Client: The site poses a chemical problem: small, greasy side chains and short polar ones share one patch, with arginines and aspartates close by. A binder has to fill the greasy part without stranding charge or polar groups. The target is a BetR domain-containing protein from Micrococcales, and the binder is a nanobody. Both are numbered sequentially along the chains given here.

Target sequence: MDKNRVTKQIARRVSSAIADRGFDVQSVAQAADITTPDLTDRLQGRVEFEVDVLVRVGGFMRFPVTRFMEVAA

Starting nanobody: QVQLVESGGGLVRTGGSLRLSCAASGSTLVLTAYKWYRQAPGLQREWIATIRGGGRVDYASSVEGRFTGSRENEETVYLYLNNLEPEDTAVYYCEVRDLITSESYWGQGTQVTVSS

Co-folded model of the target and the binder:
């Protein structure tokens, strides 16, 4: 698998979850214990999400972290 | 800055079909959900569909079963209009929200005219 494609797929899944569940980026960044600019870089697919960040984001939004990591067919 | 362009409108007869497109462009967008609206002359703008980032589509009851929304990618969505009726005559708009800025962007619309 292309690492850039996987990184962007994860970013897309996280950003969709944030929007669909009605959270704002500032609150999610705070819950993940990173800055808003750091979260933005990850949402734009510029930086790969670390697993610990995904766990914190998923826990905050009550969204299963495994759903972020699913590989698209 | 974001630009949205709707296209695919035209003149069709009752029972006909059209495919509308909404294309977004911009350098830093995190675009997640696209909404389709329509507005007939003299009426309020009516929400008709939401195409979510995960591919789920919600429809207004007035178009459910006749219209189908789909997402090609982060920058392009479609709305398939089937079994068109004269009451579907309107300008069709798409709207998208950038997750980072929370700003909404609208296109100029595409005209759909359904003749009897």
């Amino acid at each position: 698998m292309d690492k850039n494609r996987v990184t962007k797929q994860i970013a897309r899944r996280v950003s969709s979850a944030i929007a669909d569940r009605g959270f704002d980026v500032q609150s999610v960044a705070q819950a993940a214990d990173i800055t808003t600019p750091d979260l933005t870089d990850r949402l734009q697919g510029r930086v790969e999400f670390e697993v610990d960040v995904l766990v914190r984001v998923g826990g905050f939004m009550r969204f299963p972290v495994t759903r972020f990591m699913e590989v698209a067919a | 800055q974001v630009q949205l362009v709707e296209s695919g409108g035209g003149l069709v007869r009752t029972g006909g079909s059209l495919r509308l497109s909404c294309a977004a462009s911009g350098s830093t967008l995190v675009l997640t959900a696209y909404k389709w609206y329509r507005q007939a002359p003299g009426l309020q703008r009516e929400w008709i569909a939401t195409i979510r980032g995960g591919g789920r589509v919600d429809y207004a009851s007035s178009v459910e079963g006749r219209f189908t929304g789909s997402r090609e990618n982060e920058e392009t969505v479609y709305l398939y209009l089937n079994n068109l009726e004269p009451e579907d005559t309107a300008v069709y708009y798409c709207e998208v929200r950038d997750l980072i800025t929370s700003e909404s962007y609208w296109g100029q619309g595409t005209q759909v005219t359904v003749s009897s």

Consultant: One caution covers everything that follows: the structures and the verdicts on each variant are computed, and no binding has been measured. Each variant is compared with the incumbent, the best design so far.

Client: Start with G53→S/L99→F. G53 is in CDR2 and L99 is in CDR3. What happens?

Consultant: This variant is expected to hurt, so the incumbent stays. In the incumbent, L99 sits against the target's S15, I18, A19 and V25, while G53 only grazes the target's S16. With both substitutions, the model finds no placement it trusts for either residue. Phenylalanine's larger, rigid ring may suit this small patch less well than leucine, but the pair doesn't separate that from the effect of serine at 53.

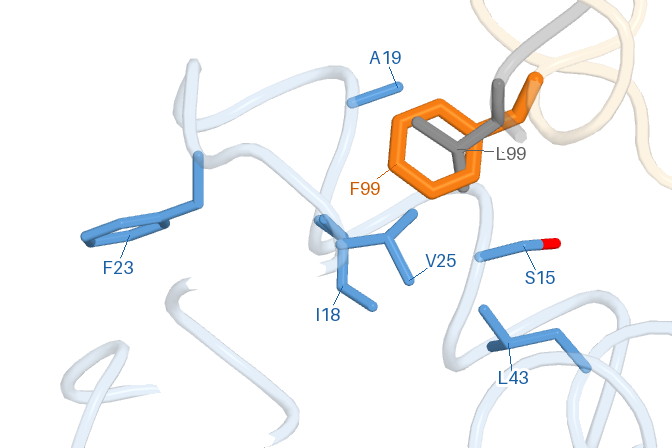
L99→F beside the target's S15, I18, A19, F23, V25 and L43, with the old side chain gray, the new one orange and the target's residues blue. Dashes in these pictures mark polar contacts in a single prediction; some don't hold up in repeat predictions, and the text doesn't count them.

Client: What about T32→A/L99→N, in CDR1 and CDR3?

Consultant: It is less likely to bind, by the model, and isn't carried forward. T32 touches the target's S15 and A19, and L99 fills the greasy patch described before. Neither A32 nor N99 gets a dependable position. A likely reason is that asparagine brings a polar group to a place where leucine offers only hydrocarbon, though the loss of threonine may contribute.

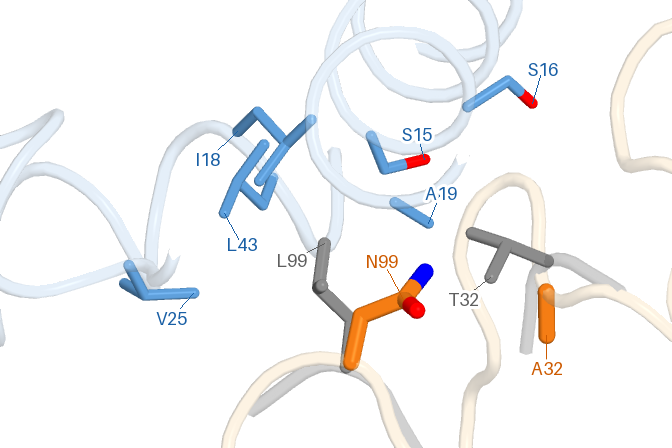
L99→N and T32→A, laid onto the earlier design's pose, near the target's S15, S16, I18, A19, V25 and L43.

Client: Next is V30→S/R56→L, in CDR1 and CDR2.

Consultant: This one is expected to bind about as well as the incumbent, which therefore stays. V30 rests on the target's L43 and Q44; S30 makes only light contact with the target's S15. R56 has no steady contact before or after its change to leucine. Meanwhile the binder's L29 picks up the target's K8, R12 and Q44, and T28 loses its backbone H-bond to Q44. Those gains may offset the losses.

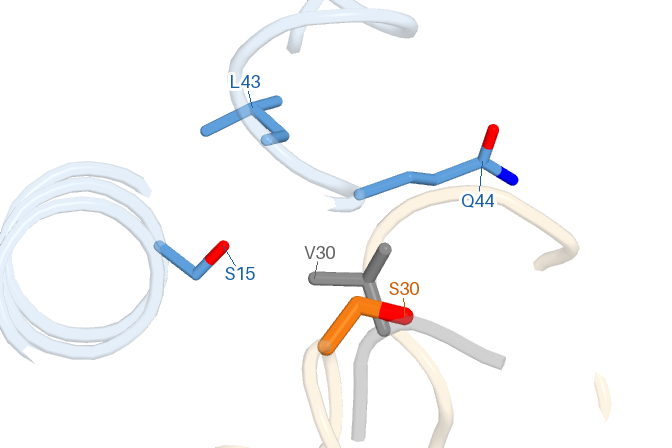
V30→S near the target's S15, L43 and Q44.

Client: Now two CDR2 positions together, R52→K/G54→M.

Consultant: The variant is expected to be a stronger binder and becomes the incumbent. R52 forms a salt bridge with the target's D20; K52 still lies against D20, but without the salt bridge. G54 merely brushes the target's S16, whereas M54 covers S16 and F63, and its backbone H-bonds to D20. The backbone of G53 gains an H-bond to D20 as well. The added greasy surface of methionine plausibly helps, but the pair doesn't isolate it.

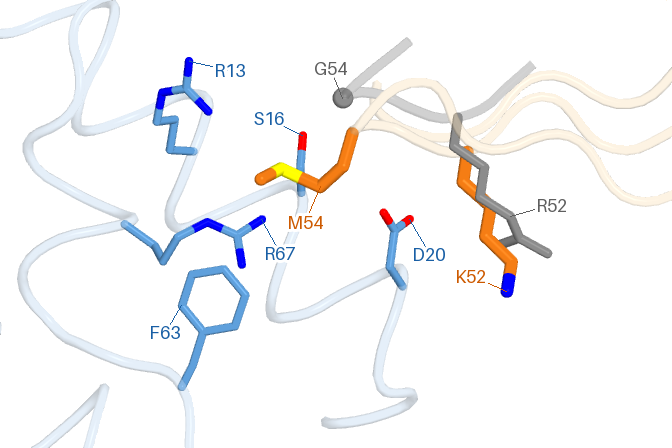
G54→M and R52→K near the target's R13, S16, D20, F63 and R67.

Client: With K52 and M54 in place, try G53→N/L99→I.

Consultant: It is expected to hurt, and neither substitution is kept. G53 has been giving the target's D20 a backbone H-bond, and L99 has been resting on S15, I18, A19 and V25. The model can't place N53 or I99 with confidence. Isoleucine is as greasy as leucine but branches closer to the backbone, so shape may matter at 99; the change at 53 could equally be to blame.

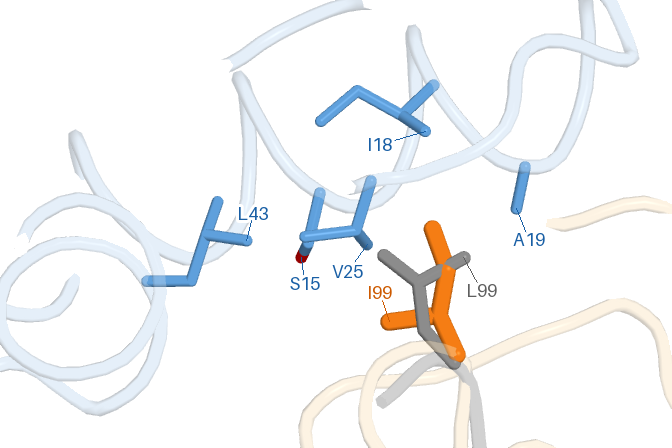
L99→I near the target's S15, I18, A19, V25 and L43.

Client: What does L29→G/T32→N do, both in CDR1?

Consultant: It is more likely to bind, by the model, and both substitutions carry forward. L29 has no steady contact, while the backbone of G29 H-bonds to the target's Q44. T32 touches the target's S15, S16 and A19; N32 keeps S16 and A19 and adds H-bonds to both serines. M54 now reaches the target's R12 and R13, and I100 reaches V25. There is a price: K52's contact with D20 fades, and the backbone H-bonds from G53 and M54 to D20 disappear. Asparagine's polar amide is a natural partner for serines, which may explain part of the gain.

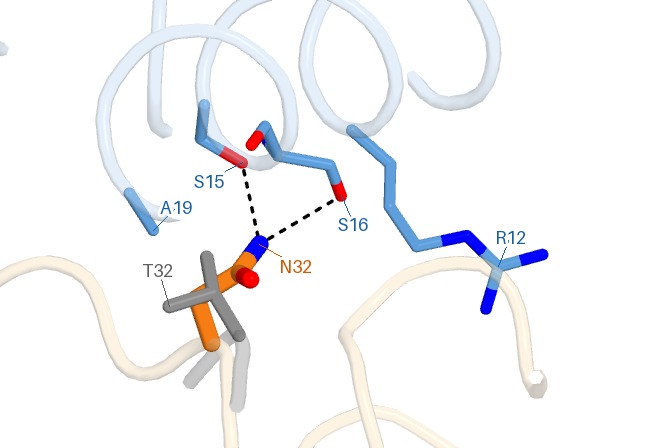
T32→N near the target's R12, S15, S16 and A19.

Client: Then K52→S/L99→Y, in CDR2 and CDR3.

Consultant: This variant is far less likely to bind, by the model, and is dropped. K52 now only skims the target's D20, and L99 sits on S15 and A19. Neither S52 nor Y99 settles into a reliable pose. Tyrosine is bulky and carries a hydroxyl, a doubtful match for a small greasy patch, though the lysine is lost at the same time.

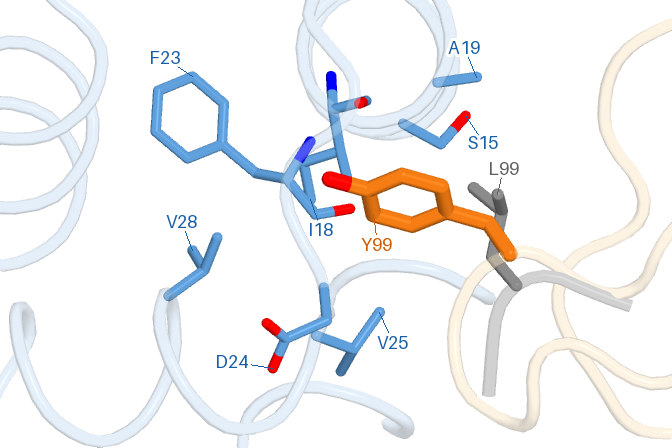
L99→Y, laid onto the earlier design's pose, near the target's S15, I18, A19, F23, D24, V25 and V28.

Client: How about two small changes, G29→A/G53→S?

Consultant: They are expected to hurt badly, so the incumbent keeps both glycines. G29 gives the target's Q44 a backbone H-bond, and G53 lightly touches R12 and S16. Once both are changed, the model is unsure where either residue goes. Glycine allows backbone shapes that other residues resist, so even a small side chain may disturb these loops. Which position matters more is unresolved.

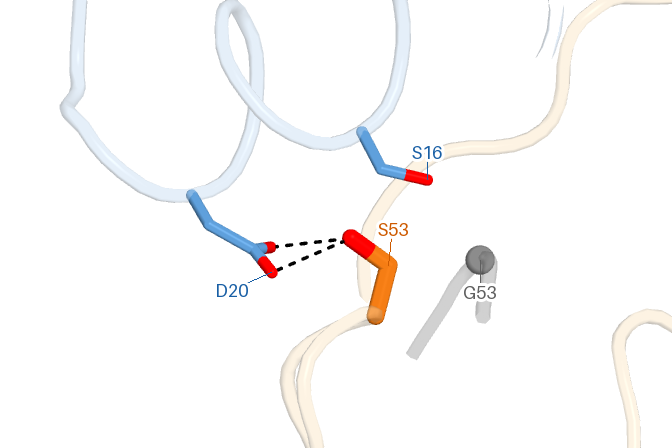
G53→S near the target's S16 and D20.

Client: Next, A33→M/I100→S, in CDR1 and CDR3.

Consultant: It is expected to help, and M33 and S100 join the incumbent. A33 has no steady contact, but M33 lies against the target's A19 and D20. I100 rests on V25 and T40, and S100 keeps only a faint touch on both. The new greasy contact at 33 may outweigh what is given up at 100, although the two are tested only together.

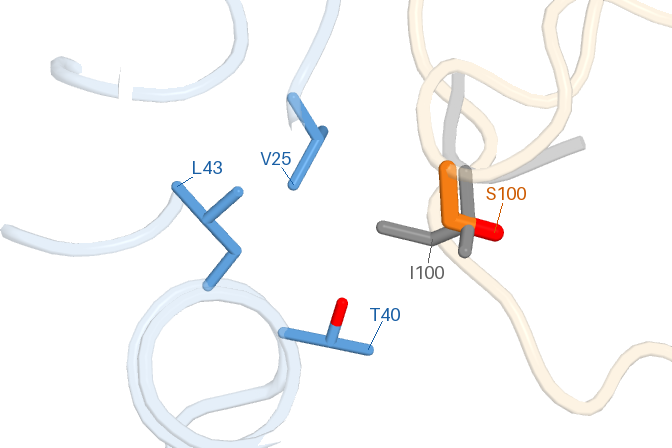
I100→S near the target's V25, T40 and L43.

Client: V30→S comes back, this time as V30→S/G55→D.

Consultant: Here the variant is expected to be a much weaker binder, and it is rejected. V30 sits against the target's L43, while G55 has no steady contact. Neither S30 nor D55 is placed with confidence. Serine gives up valine's greasy surface, yet the same substitution was about neutral in the earlier background, so that alone may not account for the size of the drop. Aspartate at 55 is the other candidate.

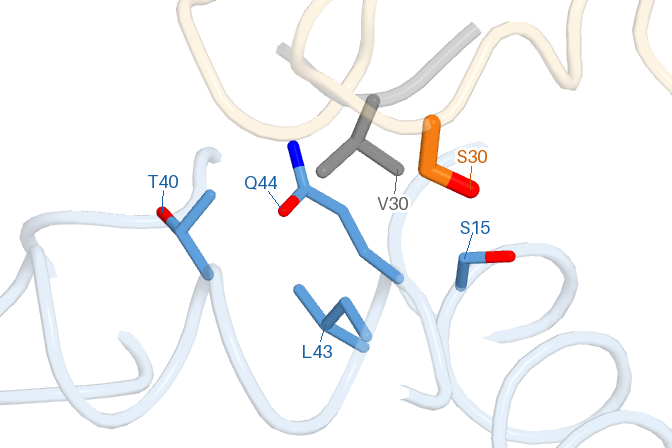
V30→S, laid onto the earlier design's pose, near the target's S15, T40, L43 and Q44.

Client: What if CDR1 turns aromatic, with N32→Y/M33→W?

Consultant: That is expected to hurt a great deal, and N32 and M33 remain. N32 H-bonds to the target's S15 and S16 and also touches S16 and A19; M33 covers A19 and D20. The model has no trustworthy position for Y32 or W33. Two large rings side by side may simply be too much bulk here, though either one could be the main problem.

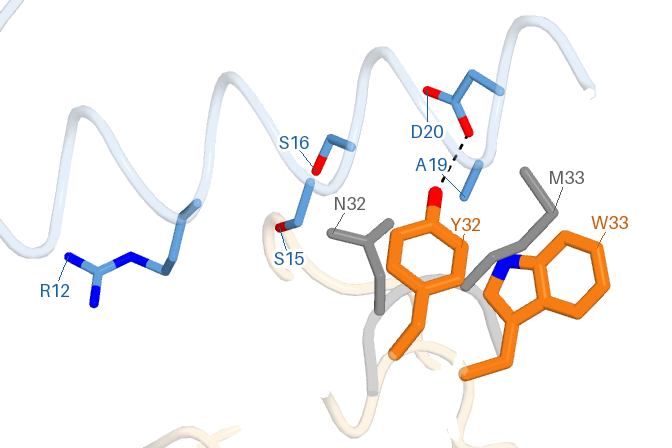
N32→Y and M33→W near the target's R12, S15, S16, A19 and D20.

Client: Try G29→S/S100→E, in CDR1 and CDR3.

Consultant: It is far less likely to bind, by the model, so it goes no further. Even so, the contacts look respectable: S29 keeps the backbone H-bond to the target's Q44, and E100 H-bonds to T40, where S100 had only grazed T40 and V25. The one listed loss is T28's backbone H-bond to Q44. That points the right way, but the contacts don't explain so large a drop.

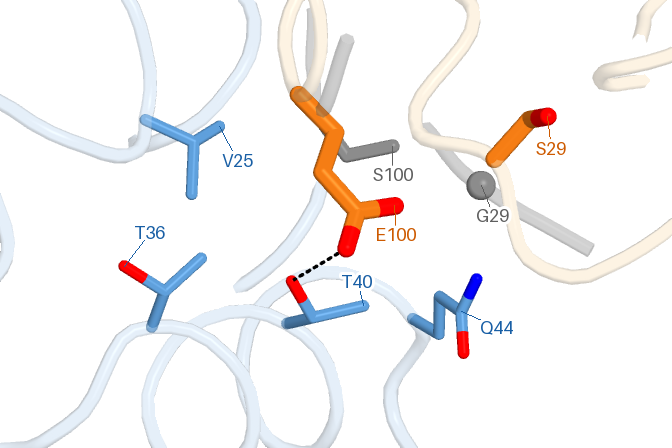
S100→E and G29→S near the target's V25, T36, T40 and Q44.

Client: Now L99→M/S102→R, both in CDR3.

Consultant: The variant is expected to be a weaker binder, and the incumbent stays. M99 still covers the target's S15, I18 and A19 and adds V25, but the backbone-to-backbone H-bond between L99 and V25 is gone. S102 scarcely meets the target's D24, while R102 forms a salt bridge with it. Backbone H-bonds also appear from G53 to R12 and from S100 to Q26, and N32 loses A19. The contacts don't settle why the sum is unfavorable; a new salt bridge evidently isn't enough for the model.

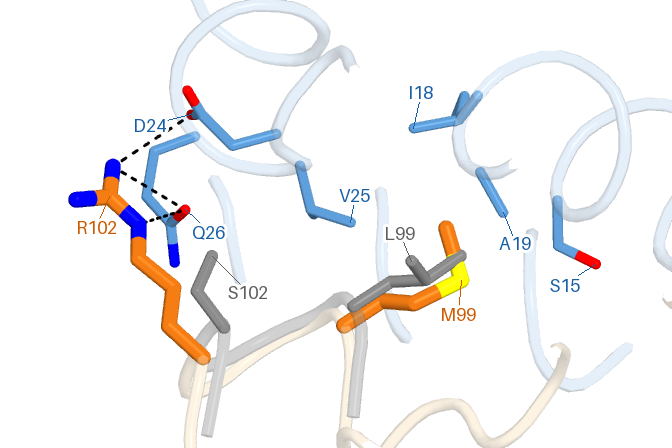
L99→M and S102→R near the target's S15, I18, A19, D24, V25 and Q26.

Client: In CDR2, what about K52→R/G53→S?

Consultant: It is expected to hurt severely, and K52 and G53 are retained. K52 makes slight contact with the target's D20, and G53 with R12 and S16. R52 and S53 both lack a dependable pose. Arginine keeps the positive charge, so charge alone doesn't explain the result. Losing glycine's flexibility at 53 is a possible cause, not an isolated one.

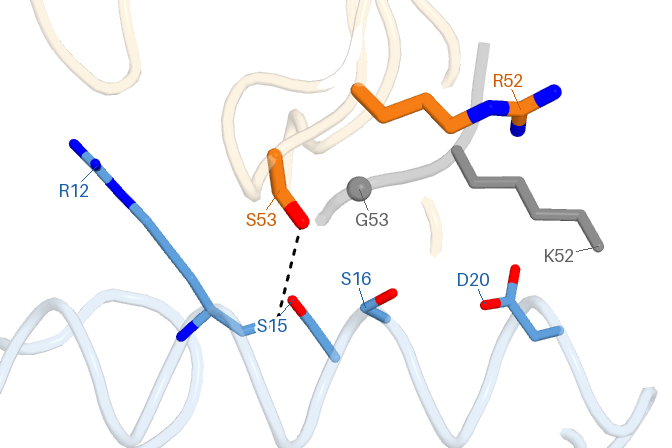
G53→S and K52→R near the target's R12, S15, S16 and D20.

Client: And M33→R/L99→F, in CDR1 and CDR3?

Consultant: This is far less likely to bind, by the model, and is set aside. M33 lies on the target's A19 and D20; L99 fills the patch of S15, I18 and A19 and shares a backbone H-bond with V25. Neither replacement is placed reliably. Arginine might have been drawn to D20, but it also puts a charge beside A19, and phenylalanine again adds bulk at 99. The two effects can't be separated.

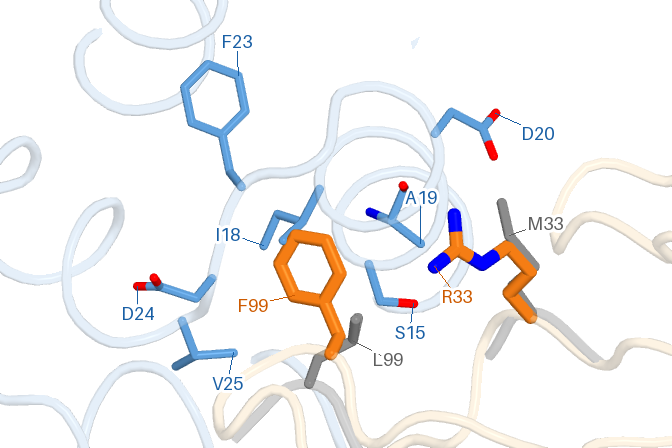
L99→F and M33→R, laid onto the earlier design's pose, near the target's S15, I18, A19, D20, F23, D24 and V25.

Client: Next, Y34→M/S102→N.

Consultant: It is more likely to bind, by the model, and becomes the incumbent. Y34, in CDR1, has no steady target contact as tyrosine or as methionine. At 102 in CDR3, serine only brushes the target's D24, while asparagine H-bonds to it and rests against it. The backbones of L31 and G53 also gain H-bonds to the target's R12, and the framework residue E74 lies against R12. Asparagine's neutral, polar side chain suits an aspartate, which is a plausible reason, though M34 could act indirectly.

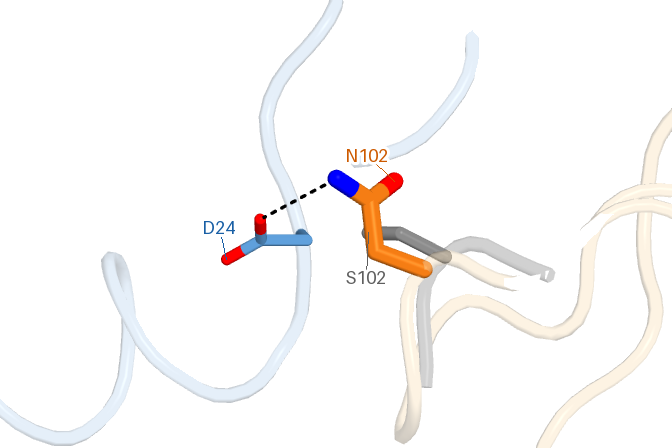
S102→N beside the target's D24.

Client: Back to CDR1 with T28→S/V30→T.

Consultant: The pair is expected to hurt badly, so neither is adopted. T28 gives the target's Q44 a backbone H-bond, and V30 rests on L43. S28 and T30 both end up without a confident position. Threonine is close to valine in size but more polar, which may suit L43 less. The contacts don't show what serine at 28 contributes.

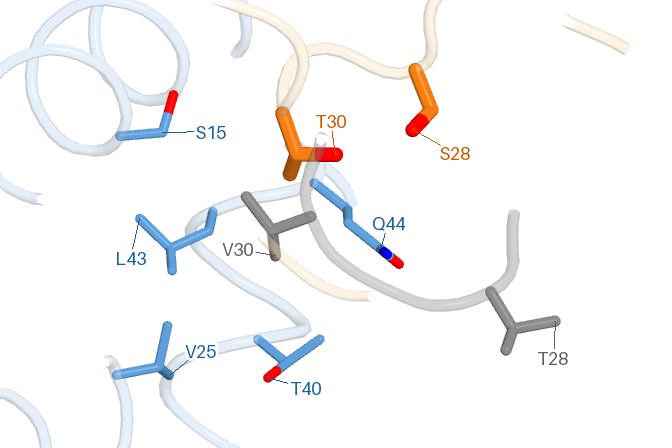
V30→T and T28→S near the target's S15, V25, T40, L43 and Q44.

Client: Then V30→L/N102→G, in CDR1 and CDR3.

Consultant: It is expected to be a far weaker binder, and the incumbent is unchanged. L30 holds L43 and adds Q44, so that side looks sound. G102, however, has no steady contact where N102 had an H-bond to the target's D24. Other CDR3 contacts go too: R97's side-chain H-bond to the backbone of F23, L99's backbone H-bond with V25, and S100's contact with V25. Removing asparagine's side chain is the likelier cause, but the pair doesn't prove it.

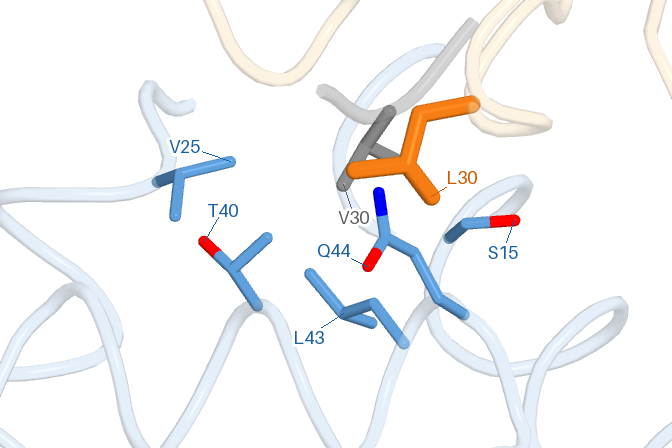
V30→L near the target's S15, V25, T40, L43 and Q44.

Client: What about G53→Y/S100→N?

Consultant: This is expected to hurt greatly, and it isn't carried forward. G53's backbone H-bonds to the target's R12, and S100 touches V25. Neither Y53 nor N100 finds a convincing place. A large ring where glycine had no side chain may crowd the loop, but asparagine at 100 could share the blame.

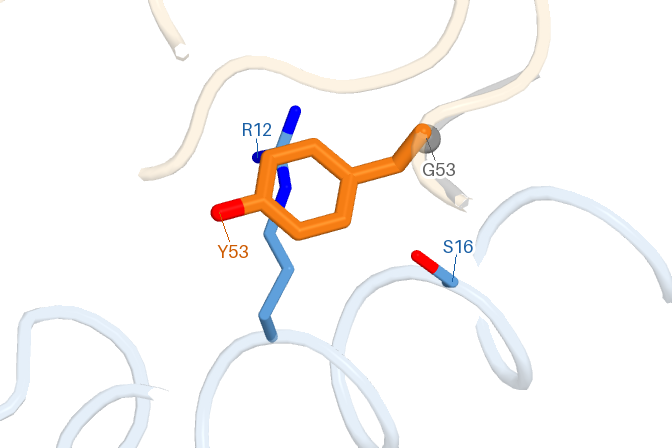
G53→Y, laid onto the earlier design's pose, near the target's R12 and S16.

Client: Which design ends up best?

Consultant: The one that took in Y34→M/S102→N. It also carries L29→G, T32→N, A33→M, R52→K, G54→M and I100→S, and it is predicted to be a far stronger binder than the starting nanobody.

Final nanobody: QVQLVESGGGLVRTGGSLRLSCAASGSTGVLNMMKWYRQAPGLQREWIATIKGMGRVDYASSVEGRFTGSRENEETVYLYLNNLEPEDTAVYYCEVRDLSTNESYWGQGTQVTVSS

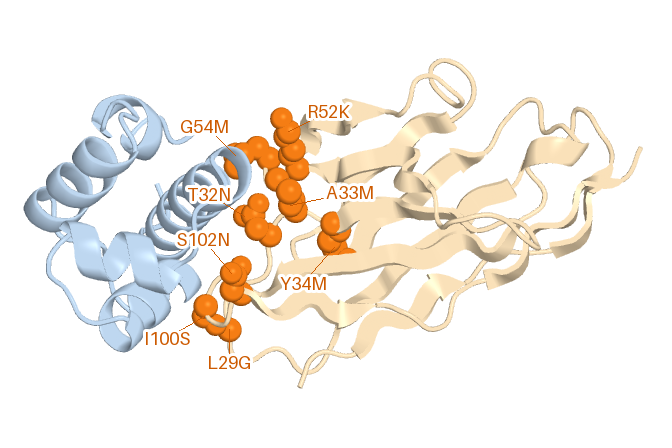
The whole final complex, with the target in pale blue, the binder in pale orange and the side chains that differ from the start as orange spheres.

Client: So what does this target want from a binder?

Consultant: The predictions favor a compact greasy center with neutral polar groups around it. At 99, they favor leucine against the target's S15, I18 and A19: phenylalanine, tyrosine, isoleucine, methionine and asparagine all fare worse, though always alongside another substitution. At 33, methionine on A19 is favored over tryptophan or arginine. At 54, methionine reaches R12, R13 and S16. At 30, a greasy residue on L43 looks sensible, but the evidence is mixed, since serine was neutral once and leucine appeared only in a poor pair.

Around that center, the predictions favor asparagine at 32 for S15 and S16, and asparagine at 102 for D24; arginine and glycine at 102 both sit in weaker variants. Glycine is favored at 29 and 53, where the backbone contacts Q44 and R12, and every side chain tried at 53 came with a worse prediction. Serine at 100 is favored over glutamate or asparagine, again only in pairs.

What to avoid, then, is bulk at 32, 53 and 99, and trust in any single new H-bond or salt bridge: some variants gain one and are still expected to bind less well. Because every substitution was tested with a partner, these preferences are best checked one at a time.